# Shaping a minibinder against a Clostridium enzyme IIA

An exposed hydrophobic patch with charged residues around it poses a double problem. A binder has to cover the greasy side chains closely enough to displace water, while leaving the neighboring charges either solvated or suitably paired. The site considered here, on the glucose-specific phosphotransferase enzyme IIA component from Clostridium, is such a mixture, with phenylalanines, methionines and isoleucines alongside aspartates, glutamates and lysines.

Target sequence: MFSKLFMKKNDIVIYSPIKGKIVDISEVPDSVFSDKMMGEGIAVIPEDNIICSPVNGYVAQIFKTKHAILLKSSDDLEIIIHIGLETVNLNGEGFEVLINEGEDVTIGKELIKVDLEFMKNKGINTITPVVIINHADRNIIKYLGDKKAGATIMKIPQ

Starting minibinder, 74 residues long: SLDFELVRFREVPIGGRPRVVPVVLRVVDRRVVEARQVSLAEARRTADRILARAPPAHRELAEAVYDYRSRQVN

The two are predicted to dock like this:
Amino acid sequence: MFSKLFMKKNDIVIYSPIKGKIVDISEVPDSVFSDKMMGEGIAVIPEDNIICSPVNGYVAQIFKTKHAILLKSSDDLEIIIHIGLETVNLNGEGFEVLINEGEDVTIGKELIKVDLEFMKNKGINTITPVVIINHADRNIIKYLGDKKAGATIMKIPQ
Amino acid sequence: SLDFELVRFREVPIGGRPRVVPVVLRVVDRRVVEARQVSLAEARRTADRILARAPPAHRELAEAVYDYRSRQVN
Repeated sequence: MFSKLFMKKNDIVIYSPIKGKIVDISEVPDSVFSDKMMGEGIAVIPEDNIICSPVNGYVAQIFKTKHAILLKSSDDLEIIIHIGLETVNLNGEGFEVLINEGEDVTIGKELIKVDLEFMKNKGINTITPVVIINHADRNIIKYLGDKKAGATIMKIPQ
Repeated sequence: SLDFELVRFREVPIGGRPRVVPVVLRVVDRRVVEARQVSLAEARRTADRILARAPPAHRELAEAVYDYRSRQVN
């Protein structure tokens, strides 16, 4: 009955949205991401075709050209997943949105289907930043290297 | 070395409640060297100045993030 009064805050965990190689955001060949102008995070070099939610929360915004999605986590993190580089210029081609704005999401919920072969055939860099835009002064532990969808990629100790 | 401004929206405790306020950061060599709270009007003007110099591919992303965060200001 008193368990809630004695619960410690758990670390905030962010999971990989897709199978691939996780690199530090500083490795992204686009200065807006690598200089952390959008925030702190990682990027995934994707090896699969479906972007899934890295957090529990809800969909705050889906970009008109479907290349990016903004999530609000249950821990009040605001997370952008930006699929590929300069992919706004595809005008939605190669992306299929599987969810609606305002919908609740759980970890692993399918968000956007991505045609990686289409992107690669056009010479598009598929590297996908996952950025916490309201990171402020938080300590973020990053887990890099090859990961499957749902593996831990970032942790914020509390 | 890199010397630029960013507009951010930070949570601060005001009256015991978290409030989201606009902040202008000056960044030099990837380090924040100045942070000042500004009005929403000044934040908009600063963001417009930054966006006017940004590559077109980044303007939609930056504007969408600004629009989302600015709606959180209380």

All the structures and outcomes described here were computed, and none was measured in an experiment. In each round, a script made a substitution in the best design so far, and the variant was compared with that design.

The starting binder met the target mainly through its first strand and second helix. On the strand, Phe4 and Leu6 rested against the target's Met37. On the helix, Leu61 sat among the target's Phe33, Met38, Phe63 and His82.

## Round 1: Arg8Leu

Arg8Leu, in the binder's first strand, was predicted to bind worse and was dropped. The arginine had hydrogen-bonded to the backbone of the target's Lys36 and Met37, which a leucine side chain cannot do. That loss is a plausible cause, but the variant could not be placed reliably on the target, so its contacts are unknown.

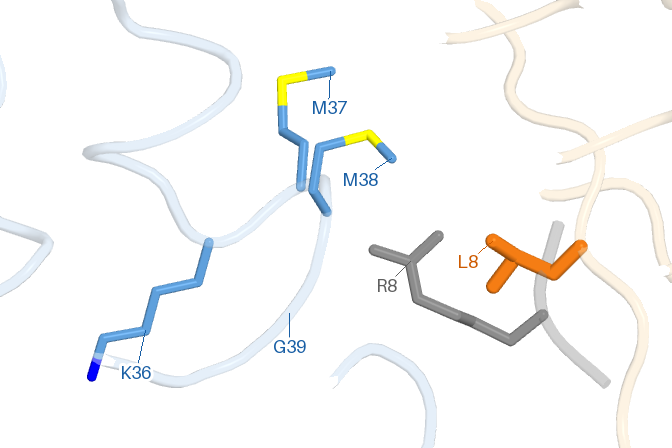
Arg8Leu, with the old side chain in gray, the new one in orange, and the target's Lys36, Met37, Met38 and Gly39 in blue. Each close-up shows one of several predicted models, with close polar atoms joined by dashes; the discussion ignores those that don't recur across predictions.

## Round 2: Ala64Gln

In the second helix, Ala64Gln was predicted to be neutral, so alanine stayed. Glutamine preserved the contact with the target's Phe63 and added a hydrogen bond to its Gln61. An exposed hydrogen bond often only replaces one made with water, which may be why it brought no benefit.

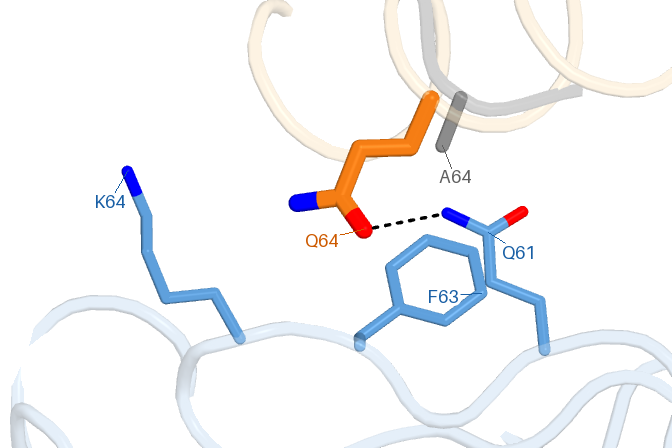
Ala64Gln beside the target's Gln61, Phe63 and Lys64.

## Round 3: Arg69Glu

The charge reversal Arg69Glu, also in the second helix, ranked better and became the best design so far. Arginine had touched the target's Ile133 and formed a salt bridge with its Glu78, whereas glutamate put a like charge near that acid. These local changes do not explain the gain. Elsewhere, the binder's Arg30 acquired a hydrogen bond to the backbone of target Ser34 and contact with target Asp35, so the benefit may have come from a shift in overall fit.

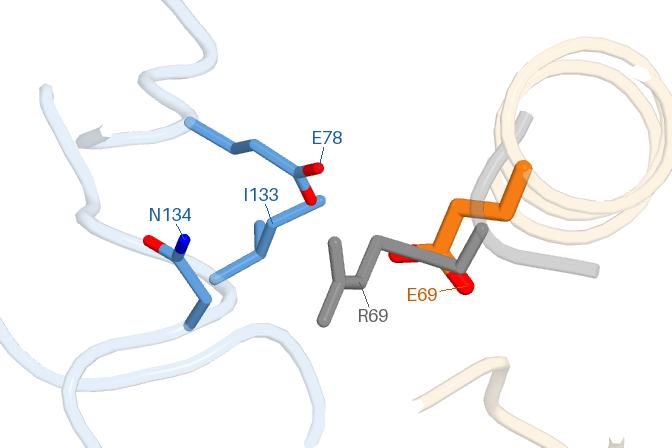
Arg69Glu with the target's Glu78, Ile133 and Asn134.

## Round 4: Ala54Met

With Ala54Met, in a binder loop, the modelled interface improved, and the substitution was kept. Alanine had made no consistent contact, and methionine only grazed the target's Met37. However, the binder's Arg8, Pro55 and His58 gained contacts with the target's Ile133, Val32 and Phe33, respectively, while binder Leu61 lost touch with target His82. The larger side chain may have helped settle the loop and its neighbors.

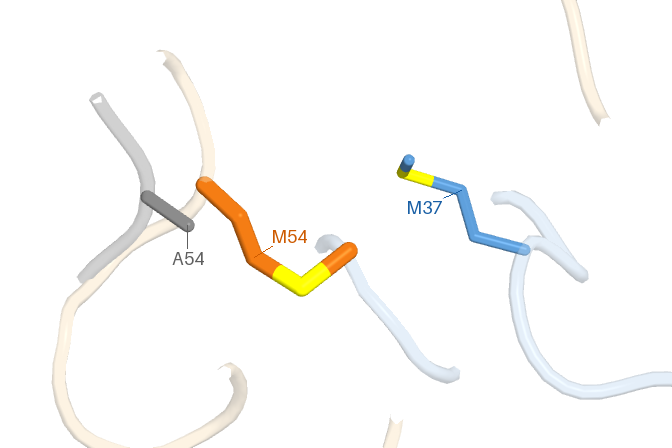
Ala54Met near the target's Met37.

## Round 5: His58Trp

His58Trp, in the second helix, gave a poorer predicted binder and was discarded. Like histidine, tryptophan hydrogen-bonded to the target's Asp30 and lay against its Val32 and Phe33, and it also reached target His82. Nothing in those contacts accounts for the decline, although the larger ring may have been harder to accommodate.

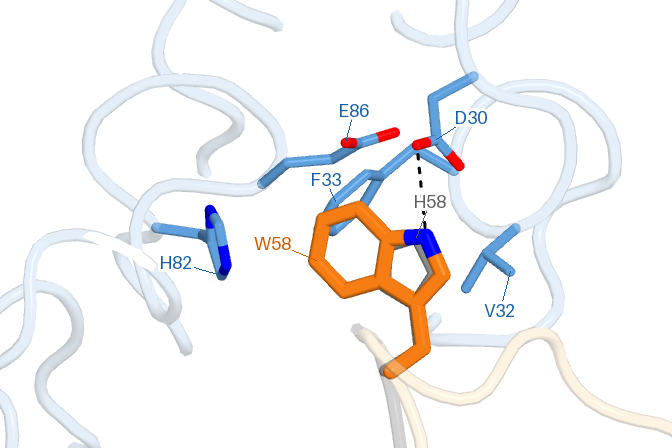
His58Trp among the target's Asp30, Val32, Phe33 and His82.

## Round 6: Leu6Trp

Leu6Trp, on the first strand, ranked about the same, and leucine was retained. Both side chains leaned on the target's Met37. Other contacts were traded: the binder's Met54 closed in on that same methionine, for example, while its Arg30 lost a salt bridge with target Asp35. The position appeared to tolerate extra hydrophobic bulk without profiting from it.

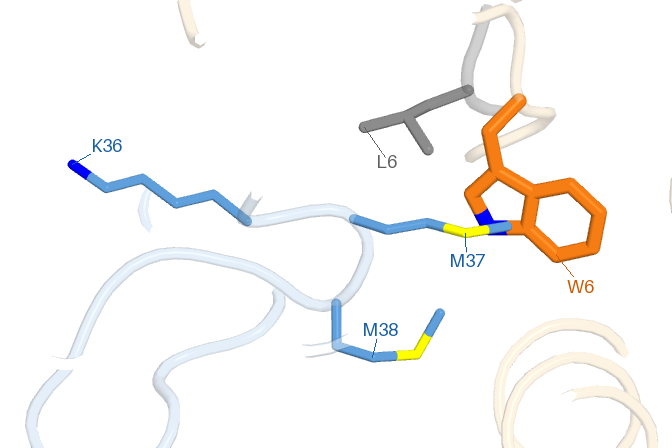
Leu6Trp alongside the target's Lys36, Met37 and Met38.

## Round 7: Ala64Gly

Ala64Gly was predicted to bind better and was carried forward. Alanine's methyl group had rested on the target's Phe63, while glycine only skimmed that ring and target Gln61. Glycine usually destabilizes a helix, and no substantial new contact explains the result. One possibility is that removing the side chain let the second helix sit more comfortably against the target.

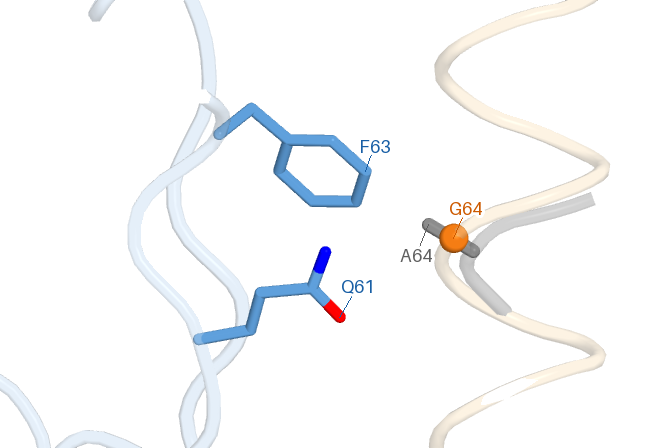
Ala64Gly opposite the target's Gln61 and Phe63.

## Round 8: Arg8Glu

Back on the first strand, Arg8Glu was predicted to be deleterious and was rejected. Arginine had hydrogen-bonded to the backbone of the target's Met37 and lain against its Ile133. Glutamate merely brushed target His135 and Ala136, and the binder's Arg30 lost its bond to target Ser34. Like leucine, a charged glutamate cannot donate a side-chain hydrogen bond to a backbone carbonyl, which suggests a shared cause.

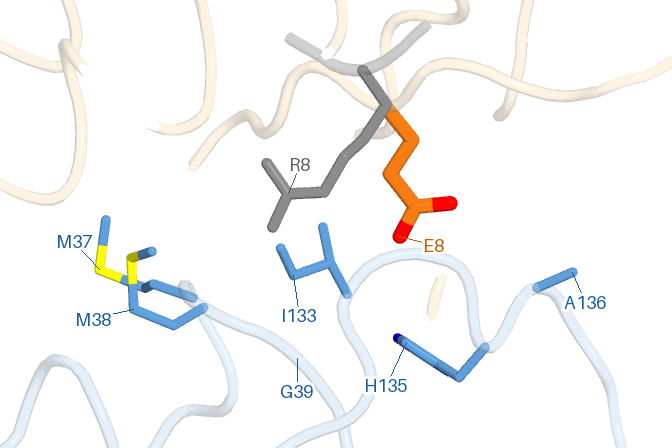
Arg8Glu with the target's Met37, Ile133, His135 and Ala136.

## Round 9: Val65Phe

The modelled interface deteriorated with Val65Phe, so the second helix kept its valine. Valine had nestled against the target's Ile80 and Ile133. Phenylalanine held on to the latter but exchanged Ile80 for the target's Leu70 and Glu78. The ring was perhaps too large for the original spot, and an acid is a less suitable neighbor for it than an isoleucine.

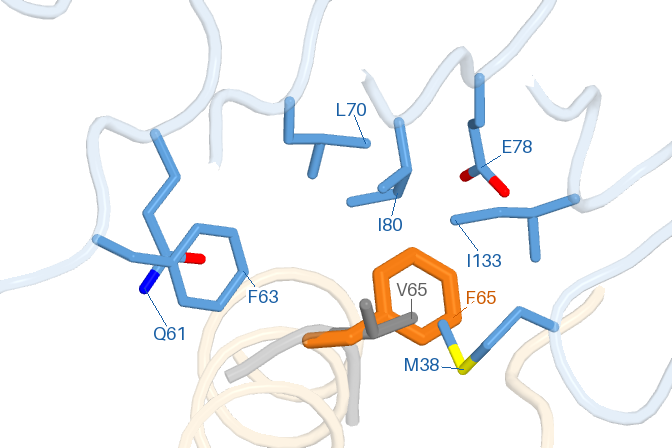
Val65Phe among the target's Leu70, Glu78, Ile80 and Ile133.

## Round 10: Gly64Leu

Gly64Leu ranked worse, leaving glycine in place. Leucine pressed against the target's Gln61 and Phe63, which glycine had hardly reached, but the binder's Pro55 came away from target Val32. Alanine and glutamine had been roughly equivalent here, and glycine outranked both alanine and leucine. The advantage therefore seemed to lie in having no side chain at this point on the helix.

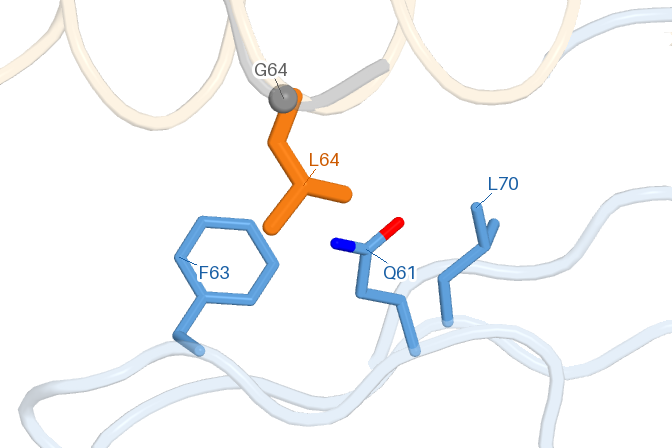
Gly64Leu facing the target's Gln61, Phe63 and Leu70.

## Round 11: Leu61Arg

Leu61Arg, in the second helix, was predicted to bind far worse and was not kept. Leucine had been surrounded by the target's Phe33, Met38, Phe63, Ile80 and His82, and the arginine variant had no dependable binding orientation. Burying a charge in this largely nonpolar patch would mean stripping away its water with little compensation, the likely reason for so large a drop.

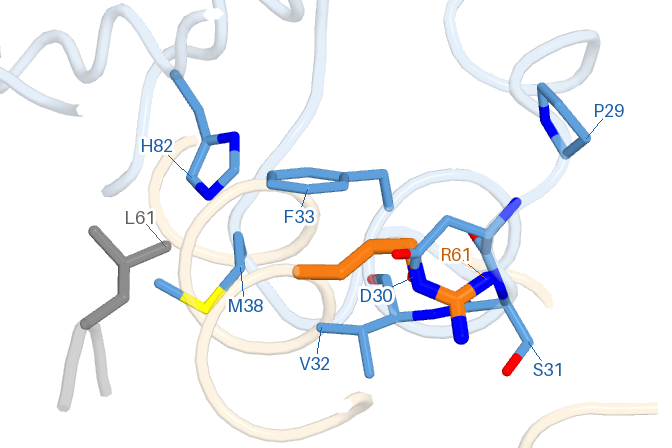
Leu61Arg laid onto the earlier design's pose, near the target's Asp30, Val32, Phe33, Met38 and His82.

## Round 12: Leu6Glu

Leu6Glu made a far poorer predicted binder and was set aside. Leucine had covered the target's Met37, which glutamate scarcely touched, and the binder's His58 lost its packing against target Asp30. Since tryptophan had been tolerated, this strand position probably depended more on nonpolar surface than on an exact shape.

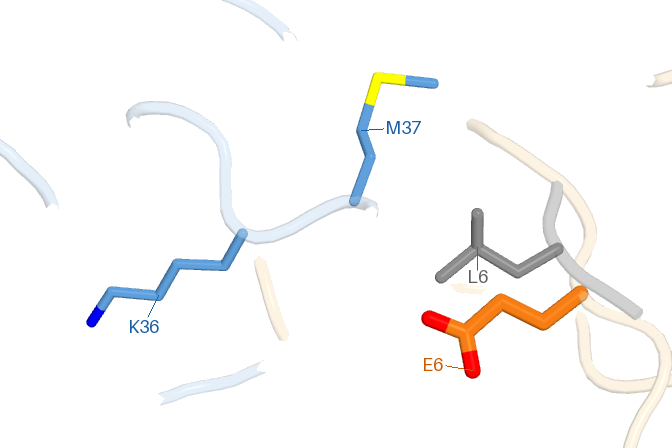
Leu6Glu next to the target's Lys36 and Met37.

## Round 13: Leu2Phe

Near the binder's N-terminus, Leu2Phe left the ranking essentially unchanged and was not adopted. Leucine had lacked a stable partner, whereas phenylalanine lay against the target's Asp35. The binder's Arg10 also reached target Ile133 and Asn134. An aspartate offers a ring little hydrophobic surface, so the new contact at this loop position may have been worth little.

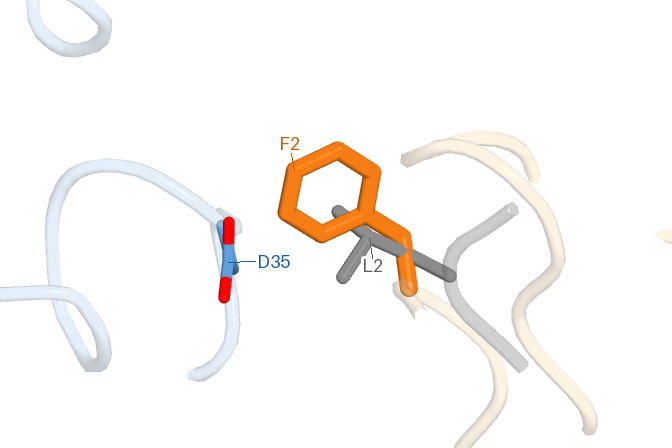
Leu2Phe beside the target's Asp35.

## Round 14: Met54Ile

Met54Ile was predicted to be beneficial, and the variant became the best design so far. Methionine had made glancing contact with the target's Val32 and Met37, and isoleucine brushed only the latter. The clearer change involved the binder's Arg10, which gained a salt bridge with target Glu78, a hydrogen bond to the backbone of target Ile133 and contact with target Asn134. The loop residue probably acted indirectly. Still, the same Arg10 contacts had appeared in rounds 9 and 10, so they did not guarantee improvement.

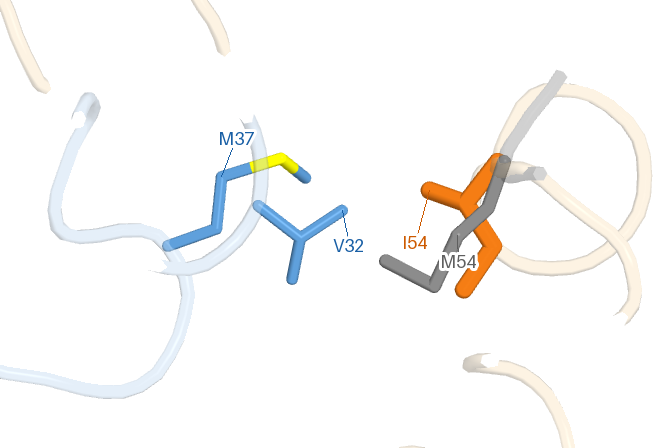
Met54Ile near the target's Val32 and Met37.

## Round 15: Arg8Phe

Arg8Phe ranked far worse, and arginine remained. The aromatic ring gave up the hydrogen bond to the backbone of target Met37 and made only marginal contact with target Ile133. Along the strand, the binder's Arg10 lost its newly gained contacts. Aliphatic, acidic and aromatic replacements had now all ranked lower, pointing to a need for arginine's reach and hydrogen-bond donors.

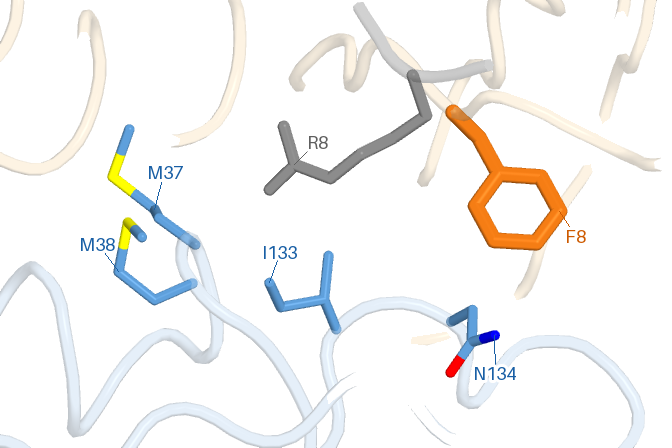
Arg8Phe with the target's Met37, Met38, Ile133 and Asn134.

## Round 16: Glu60Arg

With Glu60Arg, in the second helix, the modelled interface deteriorated sharply, and the substitution was dropped. Glutamate had hydrogen-bonded to the backbone of the target's Lys64, while arginine just grazed its Phe63. Some contacts formed elsewhere, but the binder's Arg10 again let go of the target. Arginine's side chain cannot accept a hydrogen bond as glutamate's does, and its positive charge may have been unwelcome near the lysine.

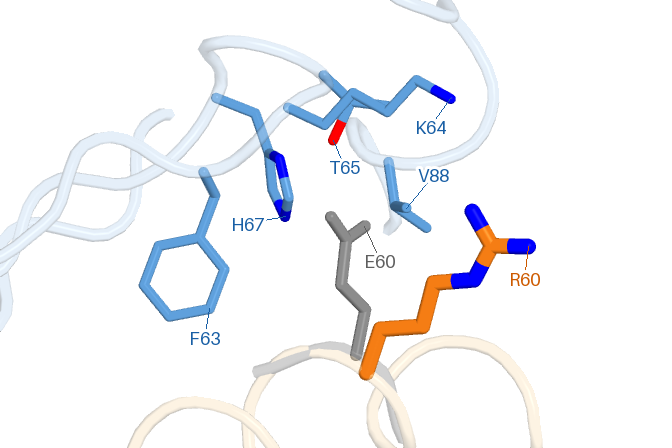
Glu60Arg by the target's Phe63, Lys64, Thr65, His67 and Val88.

## Round 17: Glu60Asn

Glu60Asn was predicted to bind worse, so glutamate stayed. Asparagine touched the target's Val88 but lost the bond to the backbone of its Lys64. Although it can accept hydrogen bonds, it is uncharged and may have been too short. The setback was milder than with arginine, consistent with a preference for negative over neutral, and neutral over positive.

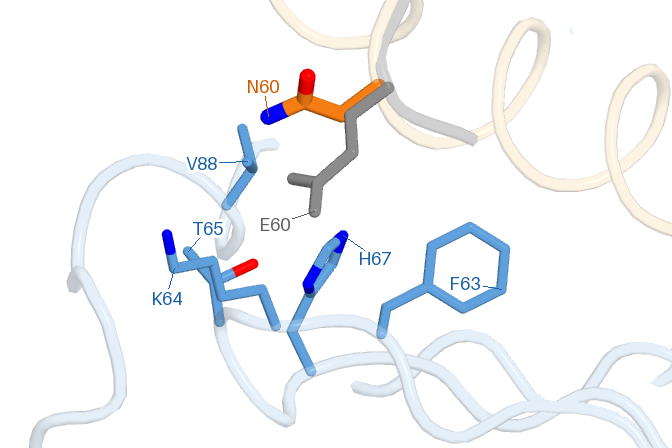
Glu60Asn with the target's Phe63, Lys64, Thr65, His67 and Val88.

## The final design

The overall best design came from round 14. It carried Ala54Ile/Ala64Gly/Arg69Glu, ranked far better than the start and had a confidently predicted interface.

Final sequence: SLDFELVRFREVPIGGRPRVVPVVLRVVDRRVVEARQVSLAEARRTADRILARIPPAHRELAEGVYDYESRQVN

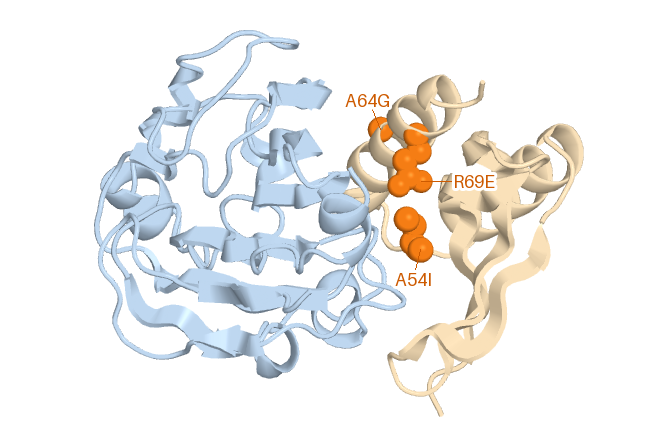
The whole final complex, with the target in pale blue, the binder in pale orange and the side chains that differ from the start as orange spheres.

## What this target wants from a binder

The predictions favor a hydrophobic center, with binder Leu61 against the target's Phe33, Met38, Phe63, Ile80 and His82, and binder Phe4 and Leu6 over its Met37. Around that center, they favor polar side chains that reach the target's backbone: binder Arg8 as a donor to Met37 and binder Glu60 as an acceptor from Lys64. In the final model, the binder's Arg10 and Arg30 also formed salt bridges with target Glu78 and Asp35, and its Tyr68 hydrogen-bonded to target Tyr58, although these binder residues, like Phe4, were never varied.

Elsewhere on the binder, the predictions prefer glycine at 64, isoleucine at 54 and glutamate over arginine at 69, for reasons that direct contacts do not settle. They argue against putting charge into the hydrophobic contacts at 6 and 61, giving up the hydrogen bonds at 8 and 60, or placing bulkier aromatics at 58 and 65. On this surface, a larger side chain that touched more of the target was no assurance of better predicted binding.